# Fitting a minibinder to exposed tryptophans and positive charges

Exposed tryptophans and a hydrophobic patch, bordered by arginines and lysines, pose a mixed chemical problem. A binder has to cover the greasy surface while leaving the nearby charges and backbone groups with either water or a polar partner. Here that site belongs to a DinB-like domain-containing protein from Bacteroidota, and the binder is a helical miniprotein of 72 residues.

Target sequence: MKVNAFIASRLEELDAYKKQFENVFYFLEEDELFFIPRDEKWSAIECIEHINNLNEVYLPQLTEVCKKKNASQKELIELSWWQKRLRNMMSPLDHPKSKKIRTRTKLQPRRIQNPDHKISAQKVMENFISDLSQLEKIIRIIPESPELRNTRVMSAAPPIKFKSITALEMLIPHIGRHLSQAERILSGGNVEKQAKLKNEDLIFPGRDS

Starting binder: SEEEEIARLVEAMFAEYDRFKEENGGLSLKEAFQEFADQYMYRFLNGEGNFPFFPEDMDELEARYKRDLAAQ

In silico complex, binder last:
């Protein structure tokens, strides 16, 4: 694949996630963001917090990789079969090739790690926006150079390292995975809220219907 | 040495891969590689056992598969 086509594809995907975030989550009330439906373990804002937790393992290291002296040496990028499969495995769960993956303890939302910790929805959203801005810059730089692509960074499971390009191919679809999860959680809350409103309408006699 | 340790890890992975192919003789070479690699990566991502997963191991596995495919 040409490097410019690869970069354009990943930036288009990231832009779709930014728009999804802005359209669905950014203007929600706190009670909607923190609501946990009966059959869910996380709130919508906690899904976004989890996205930040994984991204922030990699972003400082990937930013340092971007500072290395590089010259655009090749116009082509070729990923191995296993790298492509890993990306698909991390994709949203409605993707046929995705798999459900157990969340590591240190990547869980803070409420699950330590129930005494409170989070700020505003701060989680600000960090998400900032992290995606950083990721956009990294996506424009790392694929340009075989040296940068092949520079290894520490994973969420030390001492295991991934090539910078492999880390990117995990992080990008992971955003989509947990935004889709967050939307499902909001839909569960909306169904419960709509059912409650219907019952309240029946309580107010005087309506001709 | 570090080189000896890496060689032992790769050899252990290949022994598992060869055992997987024996146990699943109905699979094509491509199917056996893809299914084994998928399960190997999945165990790592789920944190199952003390089985280390390294990107170098996956590169060696895929290189072995390509050589075997070319020899068919």
């Amino acid at each position: 694949m040409k490097v410019n086509a690869f970069i354009a594809s990943r930036l288009e995907e990231l832009d779709a996630y930014k728009k999804q975030f802005e359209n669905v989550f950014y203007f929600l009330e706190e009670d909607e963001l923190f609501f946990i439906p009966r059959d869910e373990k996380w709130s919508a804002i906690e899904c976004i917090e989890h996205i930040n937790n994984l991204n922030e393992v990699y972003l400082p290291q990937l930013t340092e990789v971007c500072k290395k002296k590089n010259a655009s040496q090749k116009e082509l990028i070729e990923l191995s079969w296993w790298q492509k499969r890993l990306r698909n495995m991390m994709s949203p769960l409605d993707h046929p090739k995705s798999k459900k993956i157990r969340t590591r303890t240190k990547l869980q939302p803070r409420r699950i790690q330590n129930p005494d910790h409170k989070i700020s929805a505003q701060k989680v959203m600000e960090n998400f926006i900032s992290d995606l801005s950083q990721l956009e810059k990294i996506i424009r730089i790392i694929p340009e150079s075989p040296e940068l692509r092949n520079t290894r960074v520490m994973s969420a499971a030390p001492p295991i390292k991934f090539k910078s390009i492999t880390a990117l191919e995990m992080l990008i679809p992971h955003i989509g995975r947990h935004l889709s999860q967050a939307e499902r959680i909001l839909s569960g809350g909306n169904v419960e809220k709509q059912a409650k409103l219907k019952n309240e309408d029946l309580i107010f006699p005087g309506r001709d219907s | 040495s570090e080189e000896e340790e890496i060689a032992r890890l790769v050899e252990a992975m290949f022994a598992e891969y060869d055992r997987f192919k024996e146990e699943n003789g109905g699979l094509s070479l491509k199917e056996a590689f893809q299914e084994f690699a998928d399960q190997y990566m999945y165990r790592f991502l789920n944190g199952e056992g003390n089985f280390p997963f390294f990107p170098e191991d996956m590169d060696e596995l895929e290189a072995r598969y390509k050589r075997d495919l070319a020899a068919q």

All structures and binding outcomes here are computed rather than measured.

In the starting model, the binder's second helix lies along target W81, W82, R85 and M89 and reaches the target loop from K99 to R104. Its third helix meets target W81, W82, F162 and R152. Each trial mutates the best design so far, called the parent.

## Trial 1: F44Y and M58R

F44Y with M58R underperforms the parent in silico. On helix 2, F44 rests against target I160 and F162 while its backbone hydrogen-bonds to target R104, and tyrosine keeps only the I160 contact. On helix 3, arginine gives up M58's contact with target W82. Both mutations add polarity at hydrophobic contacts, so either could be responsible.

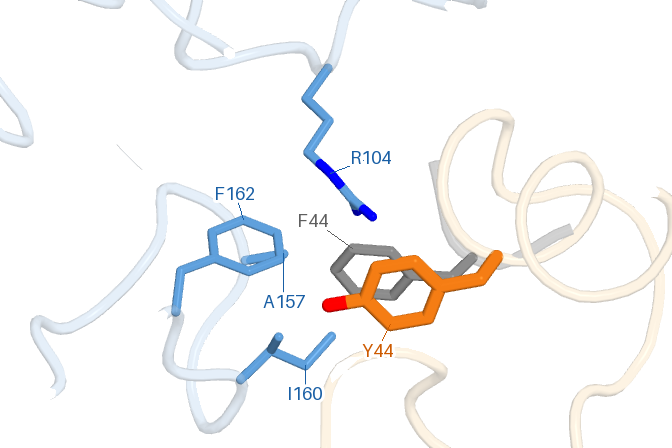
F44Y beside target R104, I160 and F162, with the old side chain gray, the new one orange and target residues blue. Here and below, any dashes link polar atoms that lie close in one sampled model; the text goes by what most predictions agree on, which may be fewer bonds.

## Trial 2: Q34F and P55H

Q34F and P55H together roughly match the parent in silico and are not kept. Phenylalanine lies against target W81 as glutamine does. On helix 3, histidine retains proline's contacts with target W82 and F162 and adds K163 and T166. Binder E62, however, loses its hydrogen bonds to the target backbone, so gains and losses may cancel.

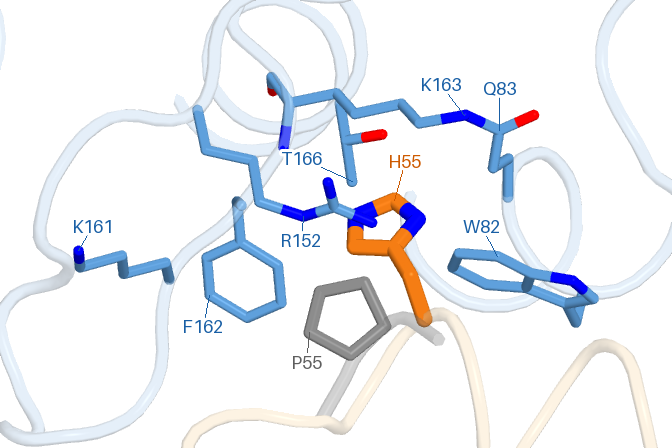
P55H among target W82, F162, K163 and T166.

## Trial 3: Y17F and Q34D

With Y17F and Q34D, the design underperforms in silico. Position 17, on helix 1, has no lasting target contact in either form. Aspartate at 34 leaves target W81 for a salt bridge with target R85. That may be a poor trade, though an effect of Y17F within the binder cannot be excluded.

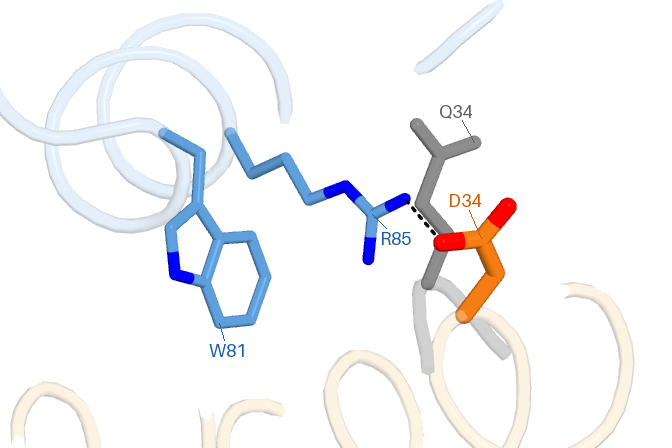
Q34D with target W81 and R85.

## Trial 4: D59L and E62I

D59L plus E62I underperforms by a wide margin in silico. On the parent's helix 3, D59 hydrogen-bonds to target W82, and E62 to the backbone of target W81 and W82. Neither replacement holds a target contact. A carboxylate suits the exposed backbone amides at the start of a helix, which a hydrocarbon cannot satisfy.

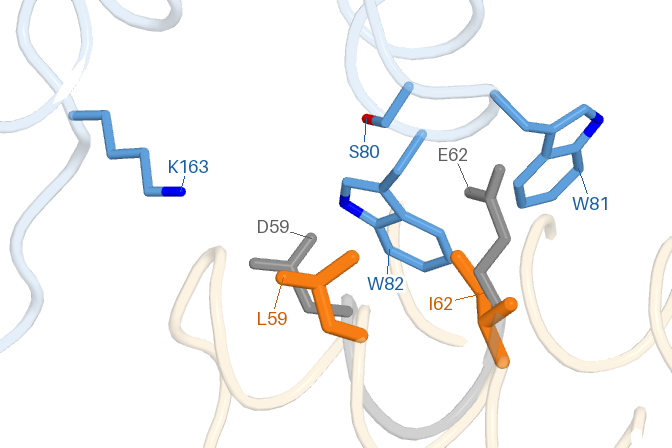
D59L and E62I near target S80, W81 and W82.

## Trial 5: M58V and E62M

Combining M58V with E62M gives a design that greatly underperforms in silico. Valine still touches target W82, but methionine loses all of E62's target contacts, and binder F33 comes away from target W81. Suspicion again falls on the missing glutamate, although neither trial changes it alone.

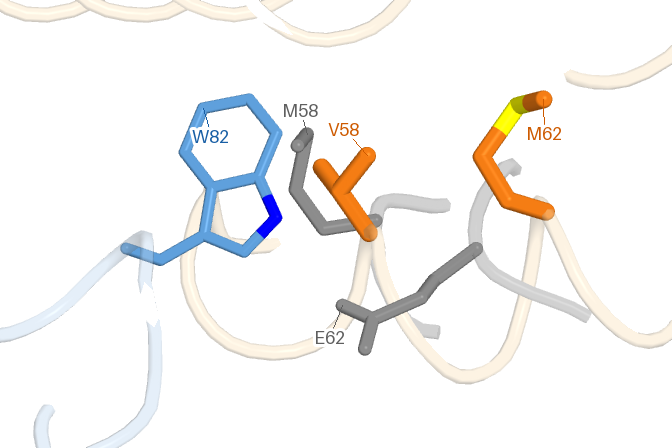
M58V and E62M near target W82, with the old binder laid onto the new pose.

## Trial 6: K21R and Q34E

K21R with Q34E outperforms the parent in silico, and both are carried forward. Position 21, on helix 1, stays out of the interface. Glutamate at 34 keeps glutamine's packing against target W81 and adds a hydrogen bond to it. Being longer than aspartate, it may be better placed to accept a bond from the indole NH, but K21R could also contribute.

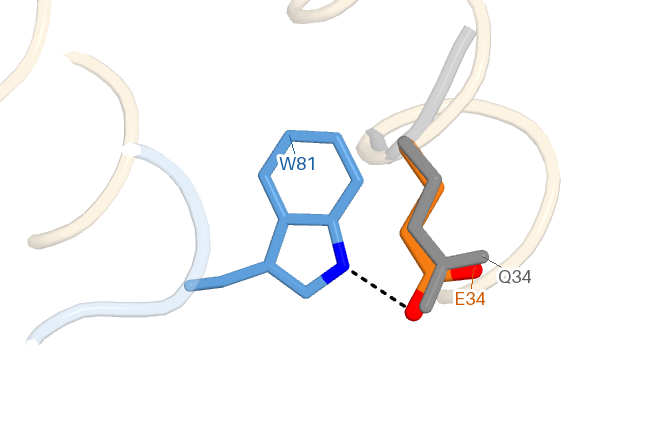
Q34E beside target W81.

## Trial 7: P52V and M58L

P52V and M58L together underperform the new parent in silico. The loop residue P52 only grazes target P159 and I160, and valine makes no lasting contact. Leucine still meets target W82, but binder E62 loses its bond to that residue's backbone. A looser loop or a different fit at 58 might matter, though the contacts leave the cause open.

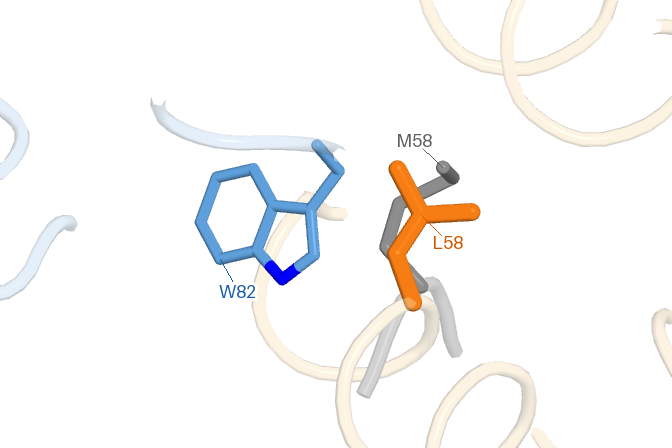
M58L beside target W82.

## Trial 8: F44L and M58I

The pair F44L and M58I underperforms heavily in silico. Leucine only brushes target R104, I160 and F162, all of which F44 engages. Isoleucine stays against target W82, while binder E62 loses some of its contacts. Position 44 plausibly needs phenylalanine's reach, although a β-branched residue at 58 may also strain helix 3.

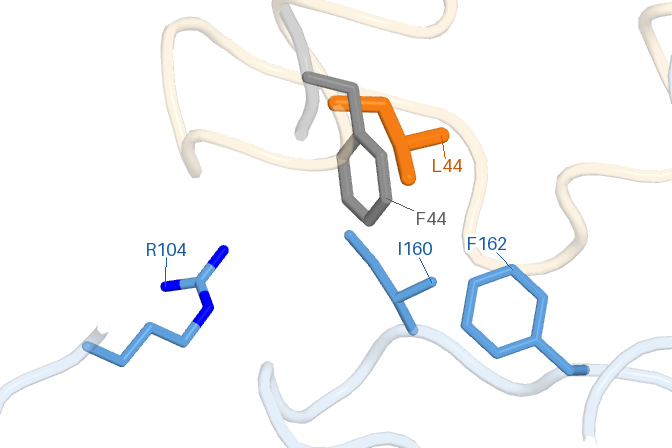
F44L with target R104, I160 and F162.

## Trial 9: F51M and F54V

With F51M and F54V, the binder underperforms in silico. In the parent, the loop residue F51 skims target I160, and F54 on helix 3 covers target I160 and F162. Neither replacement keeps those contacts, which probably leaves more of this hydrophobic patch open to water.

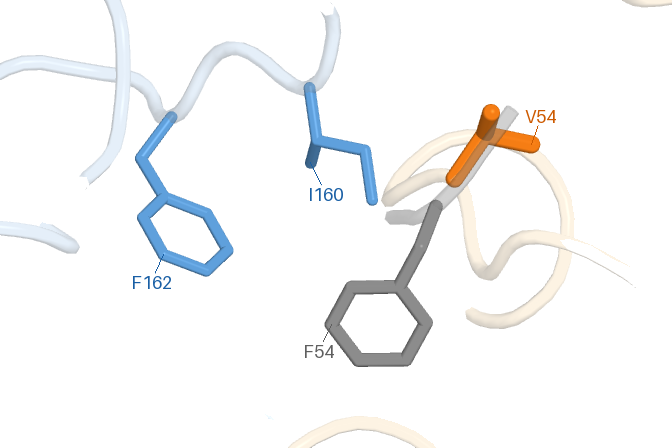
F54V near target I160 and F162.

## Trial 10: E11R and D38T

E11R plus D38T outperforms the parent in silico and takes its place. Position 11, on helix 1, has no persistent target contact before or after. On helix 2, D38's salt bridges with target R85 and K99 give way to a threonine hydrogen bond with R85. The contacts alone do not explain the gain. Exposed salt bridges often contribute little, and E11R may act within the binder.

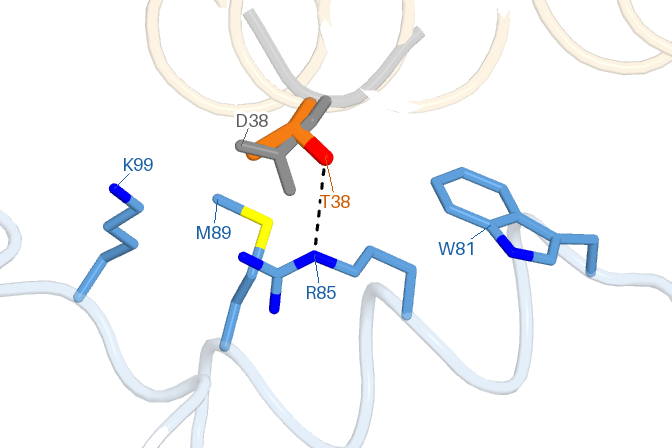
D38T among target W81, R85, M89 and K99.

## Trial 11: N46H and F51R

N46H with F51R underperforms the updated parent in silico. Histidine preserves N46's hydrogen bond to the backbone of target R102 and adds packing against target I101 and R102. Arginine loses F51's light contact with target I160, while binder F44 and P55 part from target F162 and I160, respectively. Poorer coverage of that patch may outweigh the added packing.

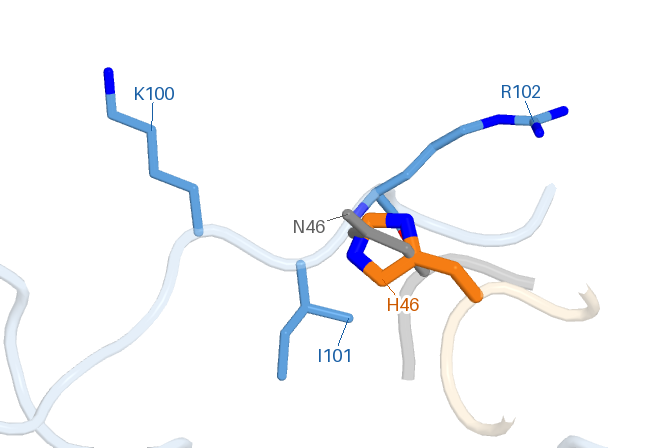
N46H beside target K100, I101 and R102.

## Trial 12: T38Y and F54H

T38Y and F54H together underperform sharply in silico. Tyrosine trades the bond to target R85 for contacts with target M89 and K99. Histidine touches target I160 in place of W82 and F162, which F54 covers in this parent. Binder E34 and Y42 also lose hydrogen bonds, suggesting that the disturbance spreads beyond the mutated sites.

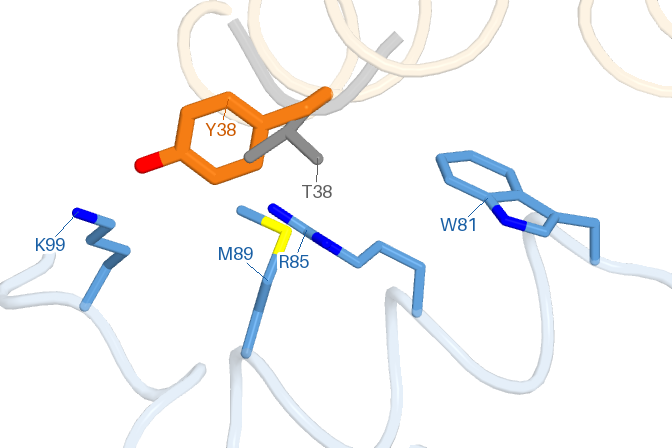
T38Y among target W81, R85, M89 and K99.

## Trial 13: L45E and E56K

The design carrying L45E and E56K underperforms by a large margin in silico. L45, on helix 2, nestles among target L86, M89 and I101. Glutamate loses the M89 contact and puts a charge in oily surroundings. On helix 3, lysine removes E56's salt bridge with target R152. Either change could be costly.

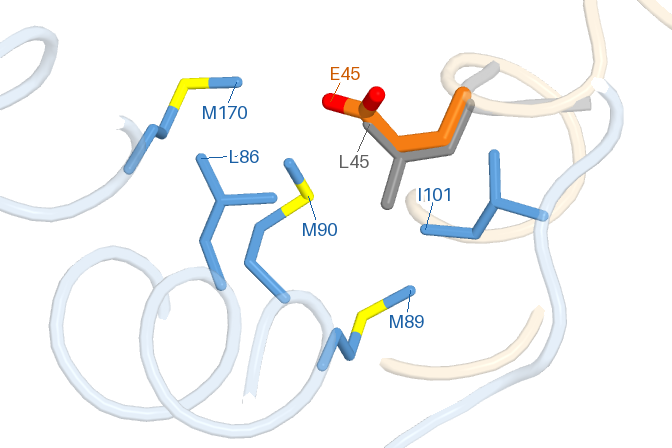
L45E among target L86, M89 and I101.

## Trial 14: M41W and N46Q

M41W with N46Q greatly underperforms in silico. The flexible M41 on helix 2 fits against target W82, R85, L86 and M89. Tryptophan keeps only W82 of these and reaches target F162, which binder F54 no longer touches. Glutamine preserves the bond to the target R102 backbone, so the bulky ring is the likelier cause.

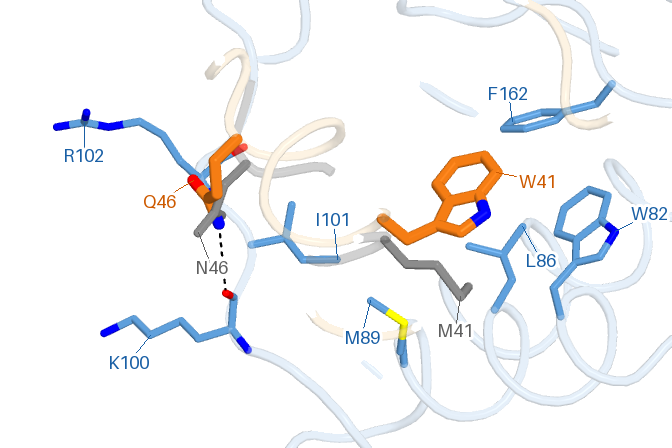
M41W and N46Q with target W82, L86, M89, R102 and F162.

## Trial 15: L45V and E56D

Together, L45V and E56D underperform heavily in silico. Valine retains target M89 and I101 but falls short of L86, while aspartate still pairs with target R152. Binder F44 also loses its backbone bond to target R104. Both mutations conserve chemistry, which suggests that length matters at one or both positions.

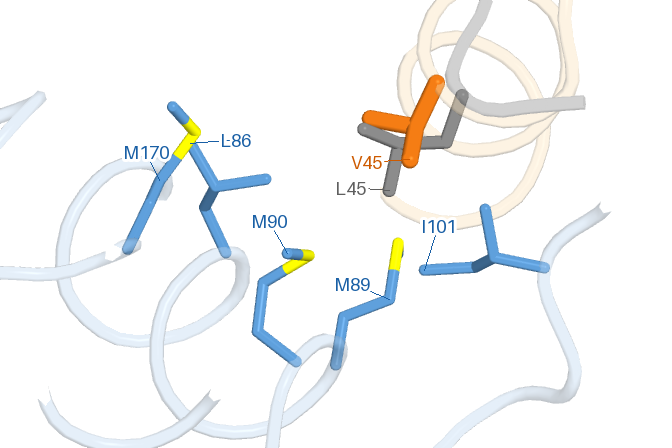
L45V among target L86, M89 and I101.

## The final design: E11R, K21R, Q34E and D38T

The best design is the one from trial 10. It far outperforms the starting binder in silico, and its interface is predicted with confidence.

Final binder: SEEEEIARLVRAMFAEYDRFREENGGLSLKEAFEEFATQYMYRFLNGEGNFPFFPEDMDELEARYKRDLAAQ

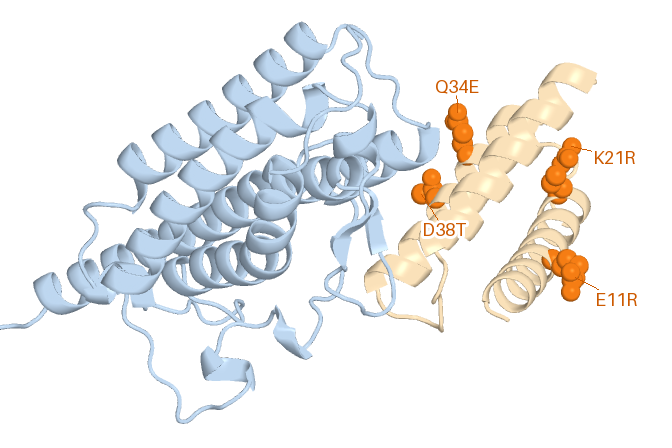
The final complex, with the target pale blue, the binder pale orange and side chains that differ from the start as orange spheres.

## What this target wants

The predictions favor a closely fitted hydrophobic center. That means a flexible methionine at binder position 41, leucine at 45 against target L86, M89 and I101, and phenylalanines at 44 and 54 around target F162. Methionine at 58 rests on target W82, and every design that replaces it underperforms.

At the rim, they favor polar side chains that reach specific partners: E34 for target W81, D59 for target W82, E62 for the backbone of those tryptophans, and E56 for target R152. Binder Y42 and N46 bond to the target's loop backbone, and a small, neutral threonine serves at 38.

Because the mutations come in pairs, each single-position preference is an inference. Overall, the predictions argue against putting charge in the hydrophobic center, shortening its side chains, crowding position 41, or replacing the interface carboxylates of helix 3 with greasy or positive groups.